Design review of a minibinder against a CDGSH-type zinc finger protein

The starting design was a helical, 79-residue minibinder against an iron-binding CDGSH-type zinc finger domain-containing protein from Actinomycetota.

Target sequence: MEGRISMAMNPLEAGTPRTKGATRSYKTDEIRVHWDATRCIHTAYCLNLLPSVFNVEAQPWVDLSGAQASKIAATVRACPTGALRYEGSENLKEEEPDDPTTVEVRPNGPLFLRGRLHVKGPGGKAMAEEYRIALCRCGASKNKPYCDASHRLIGFHDSALA

Starting design: MNYLDILEELFKKYGNPKEAYEEFKRIMRERGIDEKEAARVFFEVFLRRLVERGELDPENMHLAYYLYERNWEKYLERQ

This is the structural model for those sequences.
């Protein structure tokens, strides 16, 4: 095992001890972006839509100077799971939830929900207010109720979608 | 089809993840699954195994996933 490689060149360097809480934050005067790794399912919308800001070969992988704050906000809103979130500023409106609320059934995958969503746990315990989430449909997620991409690993298949 | 069972057998049979991946690709090709989807499944499972064994930080798993998925030949040979 190699000991010293730049983070962009060493995917396995994270063999070090773990930290709990997988949220990272990045900010400028105009926008603050949060990334919650526990909610990322590798849709790659951020990497594809705005590579000048989201680039896994860079350290850090988020560089908010790479685009206008409004374009960053639009890209963050494209993340279907809510793994990316942003906070605005005096010059950037806060995210507004979609209205009406929608549920999109992904082929062989999760439910994508957009709207003003109040997720409640067993017994009615409030978990969060969210605007974009992905819910497990396959039953195999290790992060229920949220999708963690396990549908792909078990070969989950929608026999009834035509 | 549960790809986890297939991959558990391959990791047991091959000590080298590159060998396990080459065989997984052959199996998936026989089932009509293209190489890109096979890579996505393989690297998701491979990296989860490293996290479970304490060899990879869960936070960094997602960044590692994209690096492997895009450049697997380069990085698998370094195991």
């Amino acid at each position: 095992m190699e000991g010293r490689i730049s983070m962009a060149m060493n995917p396995l360097e994270a063999g070090t001890p773990r930290t709990k809480g997988a949220t990272r934050s990045y900010k400028t005067d105009e926008i603050r972006v949060h990334w919650d790794a526990t909610r990322c399912i590798h849709t790659a919308y951020c990497l594809n839509l705005l590579p000048s800001v989201f680039n896994v070969e860079a350290q850090p992988w988020v560089d908010l100077s790479g685009a206008q704050a409004s374009k960053i906000a639009a890209t963050v809103r494209a993340c279907p799971t809510g793994a990316l979130r942003y906070e605005g500023s005096e010059n950037l409106k806060e995210e507004e939830p979609d209205d009406p609320t929608t549920v999109e059934v992904r082929p062989n995958g999760p439910l994508f929900l957009r709207g003003r969503l109040h997720v409640k746990g067993p017994g009615g315990k409030a978990m969060a207010e969210e605007y974009r989430i992905a819910l497990c449909r396959c039953g195999a997620s290790k992060n229920k109720p949220y999708c963690d991409a396990s549908h792909r690993l078990i070969g989950f298949h929608d026999s009834a979608l035509a | 089809m549960n790809y986890l069972d297939i991959l558990e057998e391959l990791f047991k049979k091959y000590g080298n993840p590159k060998e396990a991946y080459e065989e997984f690709k052959r199996i998936m090709r026989e089932r009509g699954i293209d190489e890109k989807e096979a890579a996505r499944v393989f690297f998701e499972v491979f990296l989860r195994r490293l996290v479970e064994r304490g060899e990879l930080d869960p936070e960094n798993m997602h960044l590692a996933y994209y690096l492997y998925e895009r450049n697997w030949e380069k990085y698998l040979e370094r195991q």

All structures and binding effects described here were predicted by computation, and none was measured.

The binder's N-terminus and helix 3 gathered around target Leu153, with binder Arg48 also bonding to target Asp148 and Ser150. Helix 4 covered a second patch, where binder His62, Leu63 and Tyr66 lay among target Trp35, His42, Val56 and Trp61.

Variant 1. The Glu22Arg/Phe46Tyr mutant looked like an improvement in predicted binding. Binder position 22 had no stable target contact before or after, whereas Tyr46 rested on target Leu12, which the phenylalanine had not. Target Arg152 traded packing against binder Glu37 and Val41 for a salt bridge with binder Glu44. Either new contact may have helped, but the edits were not tested separately. Both were carried forward.

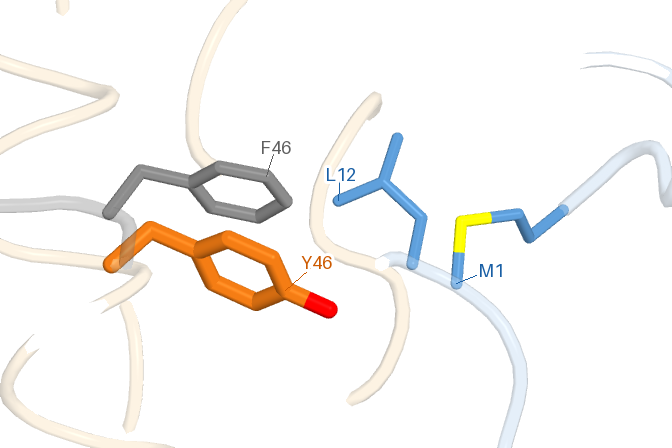
Phe46Tyr is shown near target Met1 and Leu12, with the old side chain gray, the new one orange and target residues blue. Each close-up shows one of several predicted models, with close polar atoms joined by dashes; the description keeps to bonds found in a majority of the models.

Variant 2. Predicted binding strength for Glu44Pro seemed far lower than for the best design so far. Binder Glu44 had hydrogen-bonded to target His42, paired with target Arg152 and leaned on target Leu153. The variant could not be placed reliably on the target. Proline lacks both the carboxylate and a backbone NH, so it probably removed polar contacts and disturbed helix 3.

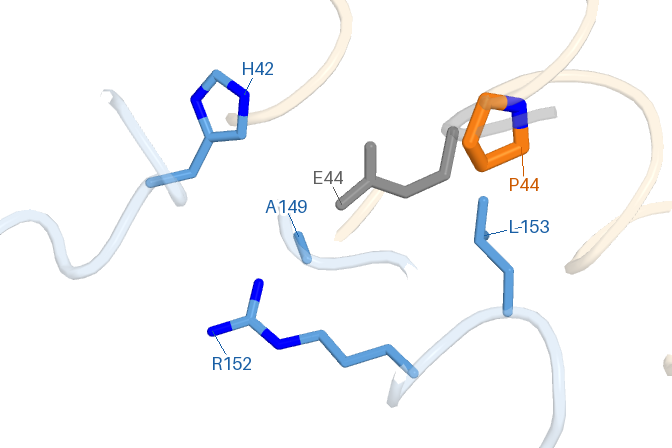
Glu44Pro is shown with target His42, Ala149, Arg152 and Leu153.

Variant 3. For Glu44Gln/Tyr66Val, the computed effect on binding was strongly unfavorable, and no dependable binding arrangement emerged. Glutamine lacks the charge that paired with target Arg152. Valine is probably too short to replace binder Tyr66, which had lain against target His42, Ala44, Leu47 and Val56 and hydrogen-bonded to that alanine's backbone. Either edit, or both, could have been responsible.

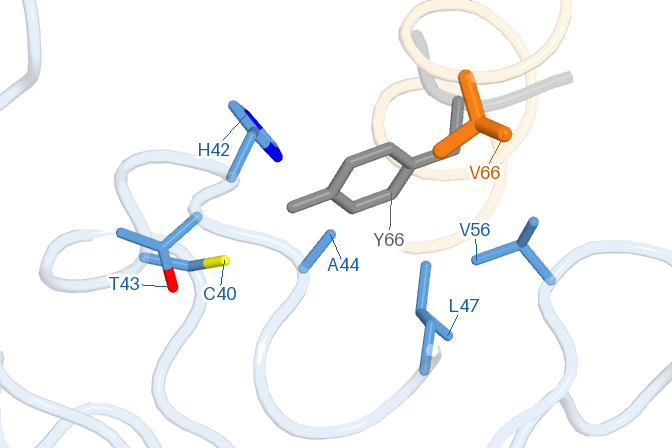
Tyr66Val is shown with target His42, Ala44, Leu47, Val56 and their neighbors.

Variant 4. According to the structural model, Pro58Leu increased binding to the target. At the start of helix 4, the proline had only grazed target Gly21, while the leucine settled onto target Ala37 and Thr38 as the binder shifted. This added packing plausibly outweighed the loss of binder Glu44's hydrogen bond to target His42 and binder Asp57's contact with target Arg18. The edit joined Glu22Arg/Phe46Tyr in the best design so far.

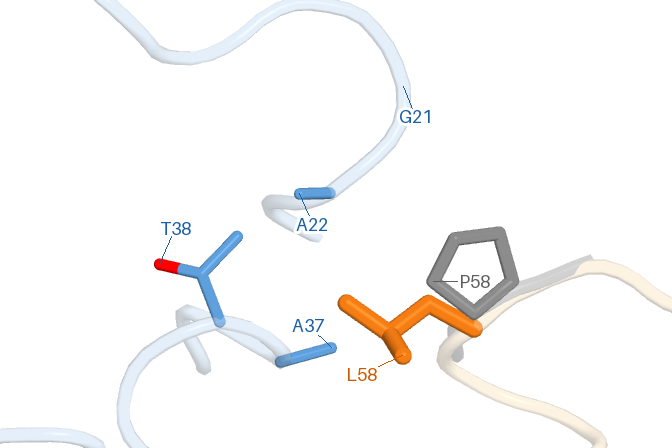
Pro58Leu is shown with target Gly21, Ala22, Ala37 and Thr38.

Variant 5. Binding was modelled for Leu63Ile/Tyr68Asp, which hurt it badly. Binder Leu63 had touched target Trp35 and Trp61, but isoleucine, which branches closer to the backbone, kept only the latter. The binder moved, and its Leu67 left target Val56 and Glu57. Binder position 68 had no lasting contact in either form, although aspartate is a poor helix former and may have added to the damage.

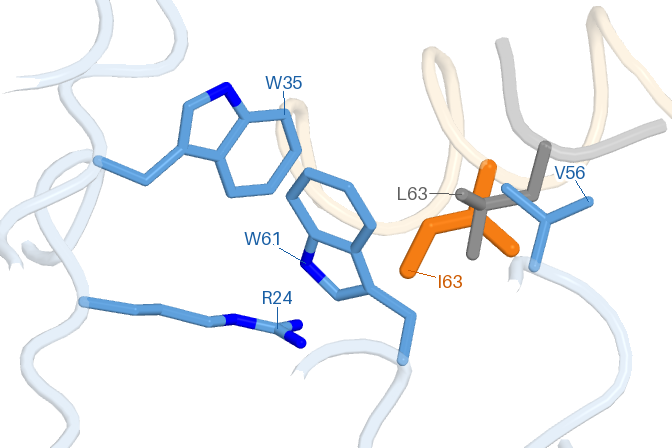
Leu63Ile is shown with target Arg24, Trp35, Val56 and Trp61.

Variant 6. Under Leu63Ile/Asn71Glu, predicted affinity for the target went down. Binder Ile63 again missed target Trp35, and Glu71, replacing an unengaged asparagine, merely brushed the target's N-terminus. The repositioned binder picked up contacts with target Leu12 and Arg18, which apparently did not compensate.

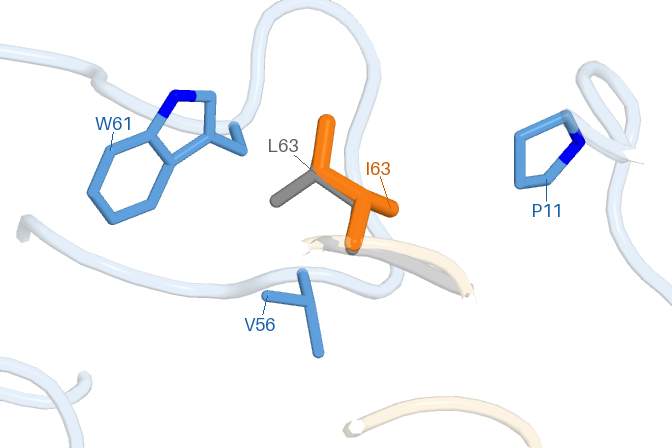
Leu63Ile is shown with target Pro11, Val56 and Trp61, the old binder overlaid on the new pose.

Variant 7. Frankly, the His62Lys mutant looked like a large step backward in predicted binding. The histidine had nestled among target Trp35, Ala37, Cys40 and His42, hydrogen-bonding to target His42 and the backbone of target Ala37. In a shifted pose, lysine kept much of the packing but exchanged those bonds for one to the backbone of target Cys40. A flexible, charged chain seemed a poor substitute for a compact ring that can both donate and accept hydrogen bonds.

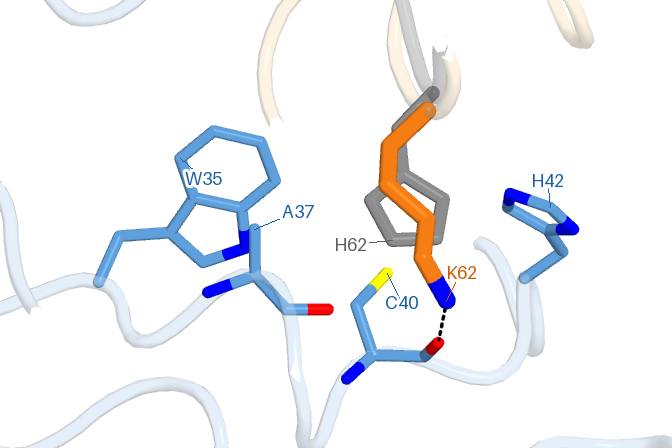
His62Lys is shown with target Trp35, Ala37, Cys40 and His42, the old binder overlaid on the new pose.

Variant 8. Computed binding strength for Asp57Thr/Leu63Ile seemed lower than for the best design so far. Binder Thr57 skimmed target Glu13, whereas the aspartate had lacked a steady partner. The binder shifted and its Tyr66 gained a hydrogen bond to the backbone of target His42, but its Ile63 once more lost target Trp35. That recurring loss made isoleucine the likely culprit, though it was never tested alone.

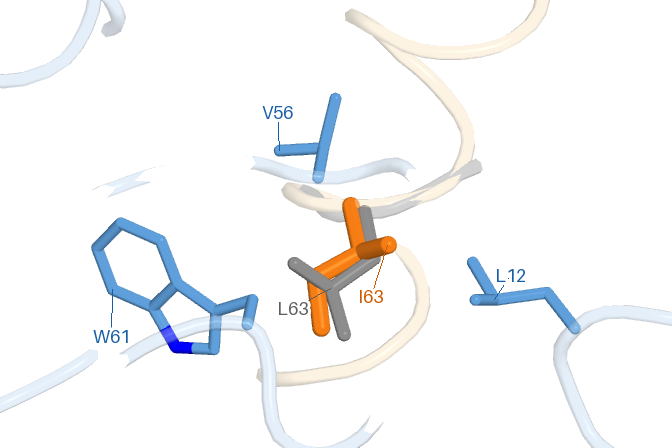
Leu63Ile is shown with target Leu12, Val56 and Trp61, the old binder overlaid on the new pose.

Variant 9. For Glu37Arg/His62Lys, the predicted effect on binding was unfavorable. Binder position 37 held no regular contact before or after. Binder Lys62 again lacked the histidine's hydrogen bonds, and binder Glu44 lost its salt bridge to target Arg152. The drop was smaller than with His62Lys alone, for no reason the contacts made clear.

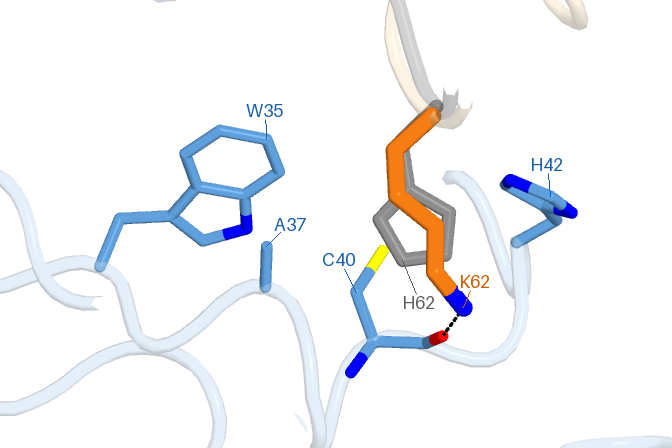
His62Lys is shown among target Trp35, Ala37, Cys40 and His42, with the old binder superimposed on the new pose.

Variant 10. According to the model, Asn2Gly sharply decreased binding to the target. The asparagine had rested on target Ile154, and glycine had no side chain to do so. The pose changed, and the backbone hydrogen bonds from binder Met1 to target Gly155 and from binder Tyr3 to target Leu153 disappeared. Glycine's flexibility may have loosened the whole N-terminal segment.

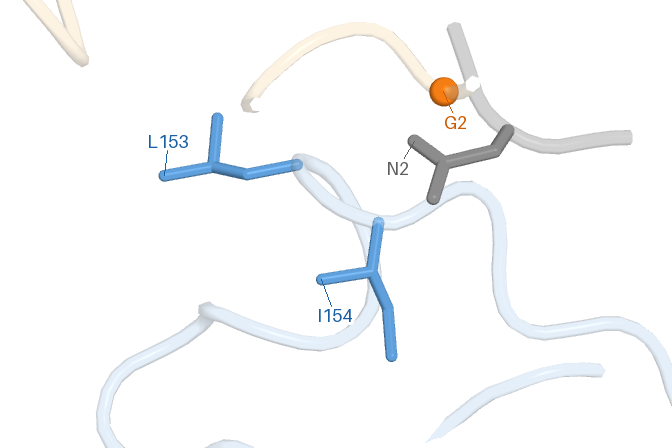
Asn2Gly is shown with target Leu153 and Ile154.

Variant 11. Binding was computed for His62Lys/Tyr75Phe, which hurt it severely. Binder Phe75 reached target Met7, where the tyrosine had made no stable contact. However, the binder shifted, its Lys62 again bonded to target Cys40 in place of Ala37 and His42, and the salt bridge to target Arg152 broke. His62Lys alone had cost about as much, so there was no need to blame the phenylalanine.

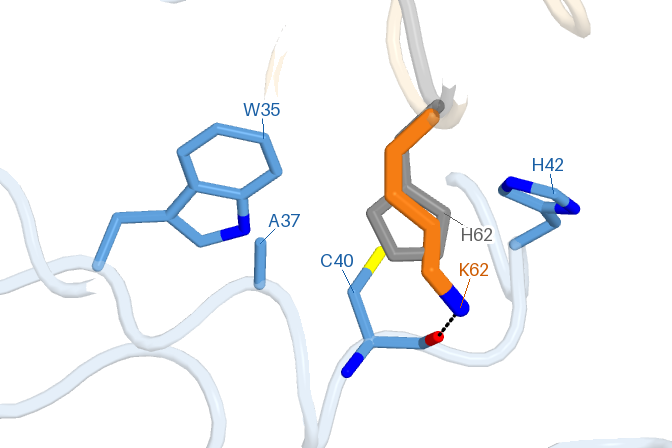
His62Lys is shown beside target Trp35, Ala37, Cys40 and His42, the old binder overlaid on the new pose.

Variant 12. Under Tyr3Trp/Leu63Phe, predicted affinity held roughly steady. Binder Phe63 kept target Trp35 and Trp61 and added target Val56. Binder Trp3 spread across target Leu153, Ile154 and Gly155, but the shifted pose lacked the same backbone hydrogen bonds lost with Asn2Gly. Broader packing may have offset that loss. Neither edit was carried forward.

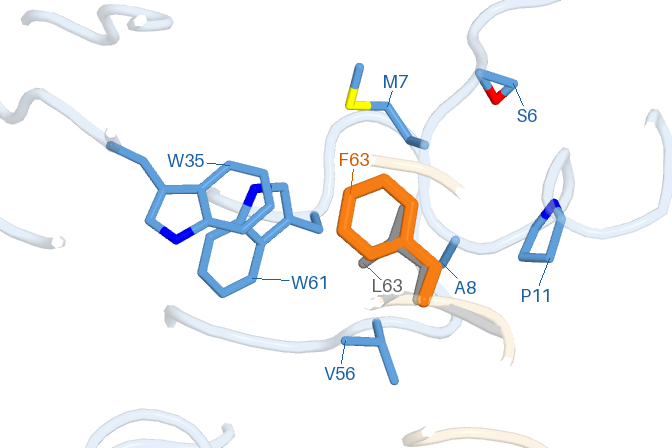
Leu63Phe is shown with target residues including Trp35, Val56 and Trp61, the old binder overlaid on the new pose.

Variant 13. The Val45Trp mutant looked like a step backward in modelled binding. Valine had sat against target Leu153, which the much larger tryptophan hardly touched. The binder moved, its Glu44 regaining target His42 but losing target Arg152, and its Met1 losing the bond to target Gly155. The indole was probably too bulky for this position.

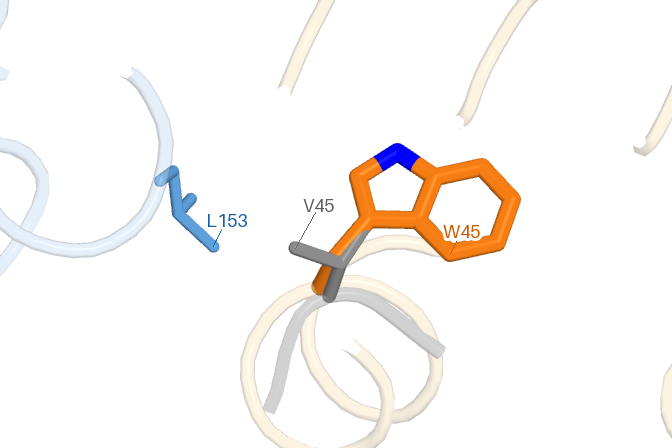
Val45Trp is shown with target Leu153, the old binder overlaid on the new pose.

Variant 14. Expected binding strength for Met1Tyr seemed lower than for the best design so far. The backbone hydrogen bond to target Gly155 survived the change of side chain, so local contacts did not explain the result. Elsewhere, binder Arg40 came close to target Arg152, a possible source of repulsion.

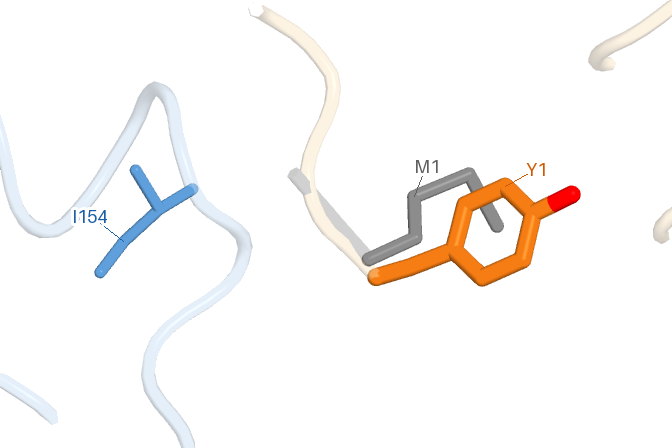
Met1Tyr is shown with target Ile154.

Variant 15. For Asp57Tyr, the modelled effect on binding was unfavorable. Neither residue at this binder loop position engaged the target consistently. The pose moved, but the contacts offered no explanation.

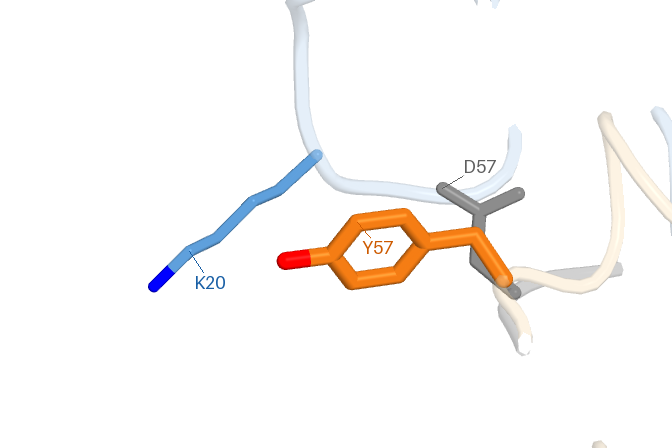
Asp57Tyr is shown with target Lys20, the old binder overlaid on the new pose.

The best design overall was variant 4, carrying Glu22Arg/Phe46Tyr/Pro58Leu. It was predicted to bind far better than the starting design, and its interface was modelled with confidence.

Final design: MNYLDILEELFKKYGNPKEAYREFKRIMRERGIDEKEAARVFFEVYLRRLVERGELDLENMHLAYYLYERNWEKYLERQ

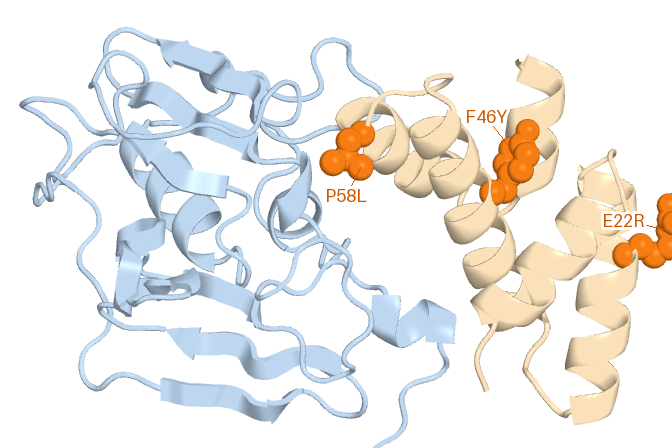
The final complex is shown with the target pale blue, the binder pale orange and side chains that differ from the start as orange spheres.

On binder helix 4, the predictions favored leucine at 58 against target Ala37 and Thr38, and histidine at 62 bonding to target Ala37 and His42. They also favored a hydrophobic residue at 63 that spanned target Trp35 and Trp61, either leucine or perhaps phenylalanine. Binder Tyr66 supplied aromatic packing and a hydrogen bond, though it was never edited alone.

Around target Leu153, the predictions favored keeping binder Met1 and Asn2, an acidic Glu44 facing target Arg152, and a compact Val45. Binder Tyr46 was favored together with Arg22. The final model also had untested salt bridges from binder Arg48, Glu52 and Glu59 to target Asp148, Lys142 and Arg24, respectively. The binder residues to avoid, on these predictions, were glycine at 2, proline at 44, tryptophan at 45, lysine at 62, tyrosine at 1 or 57, and probably isoleucine at 63.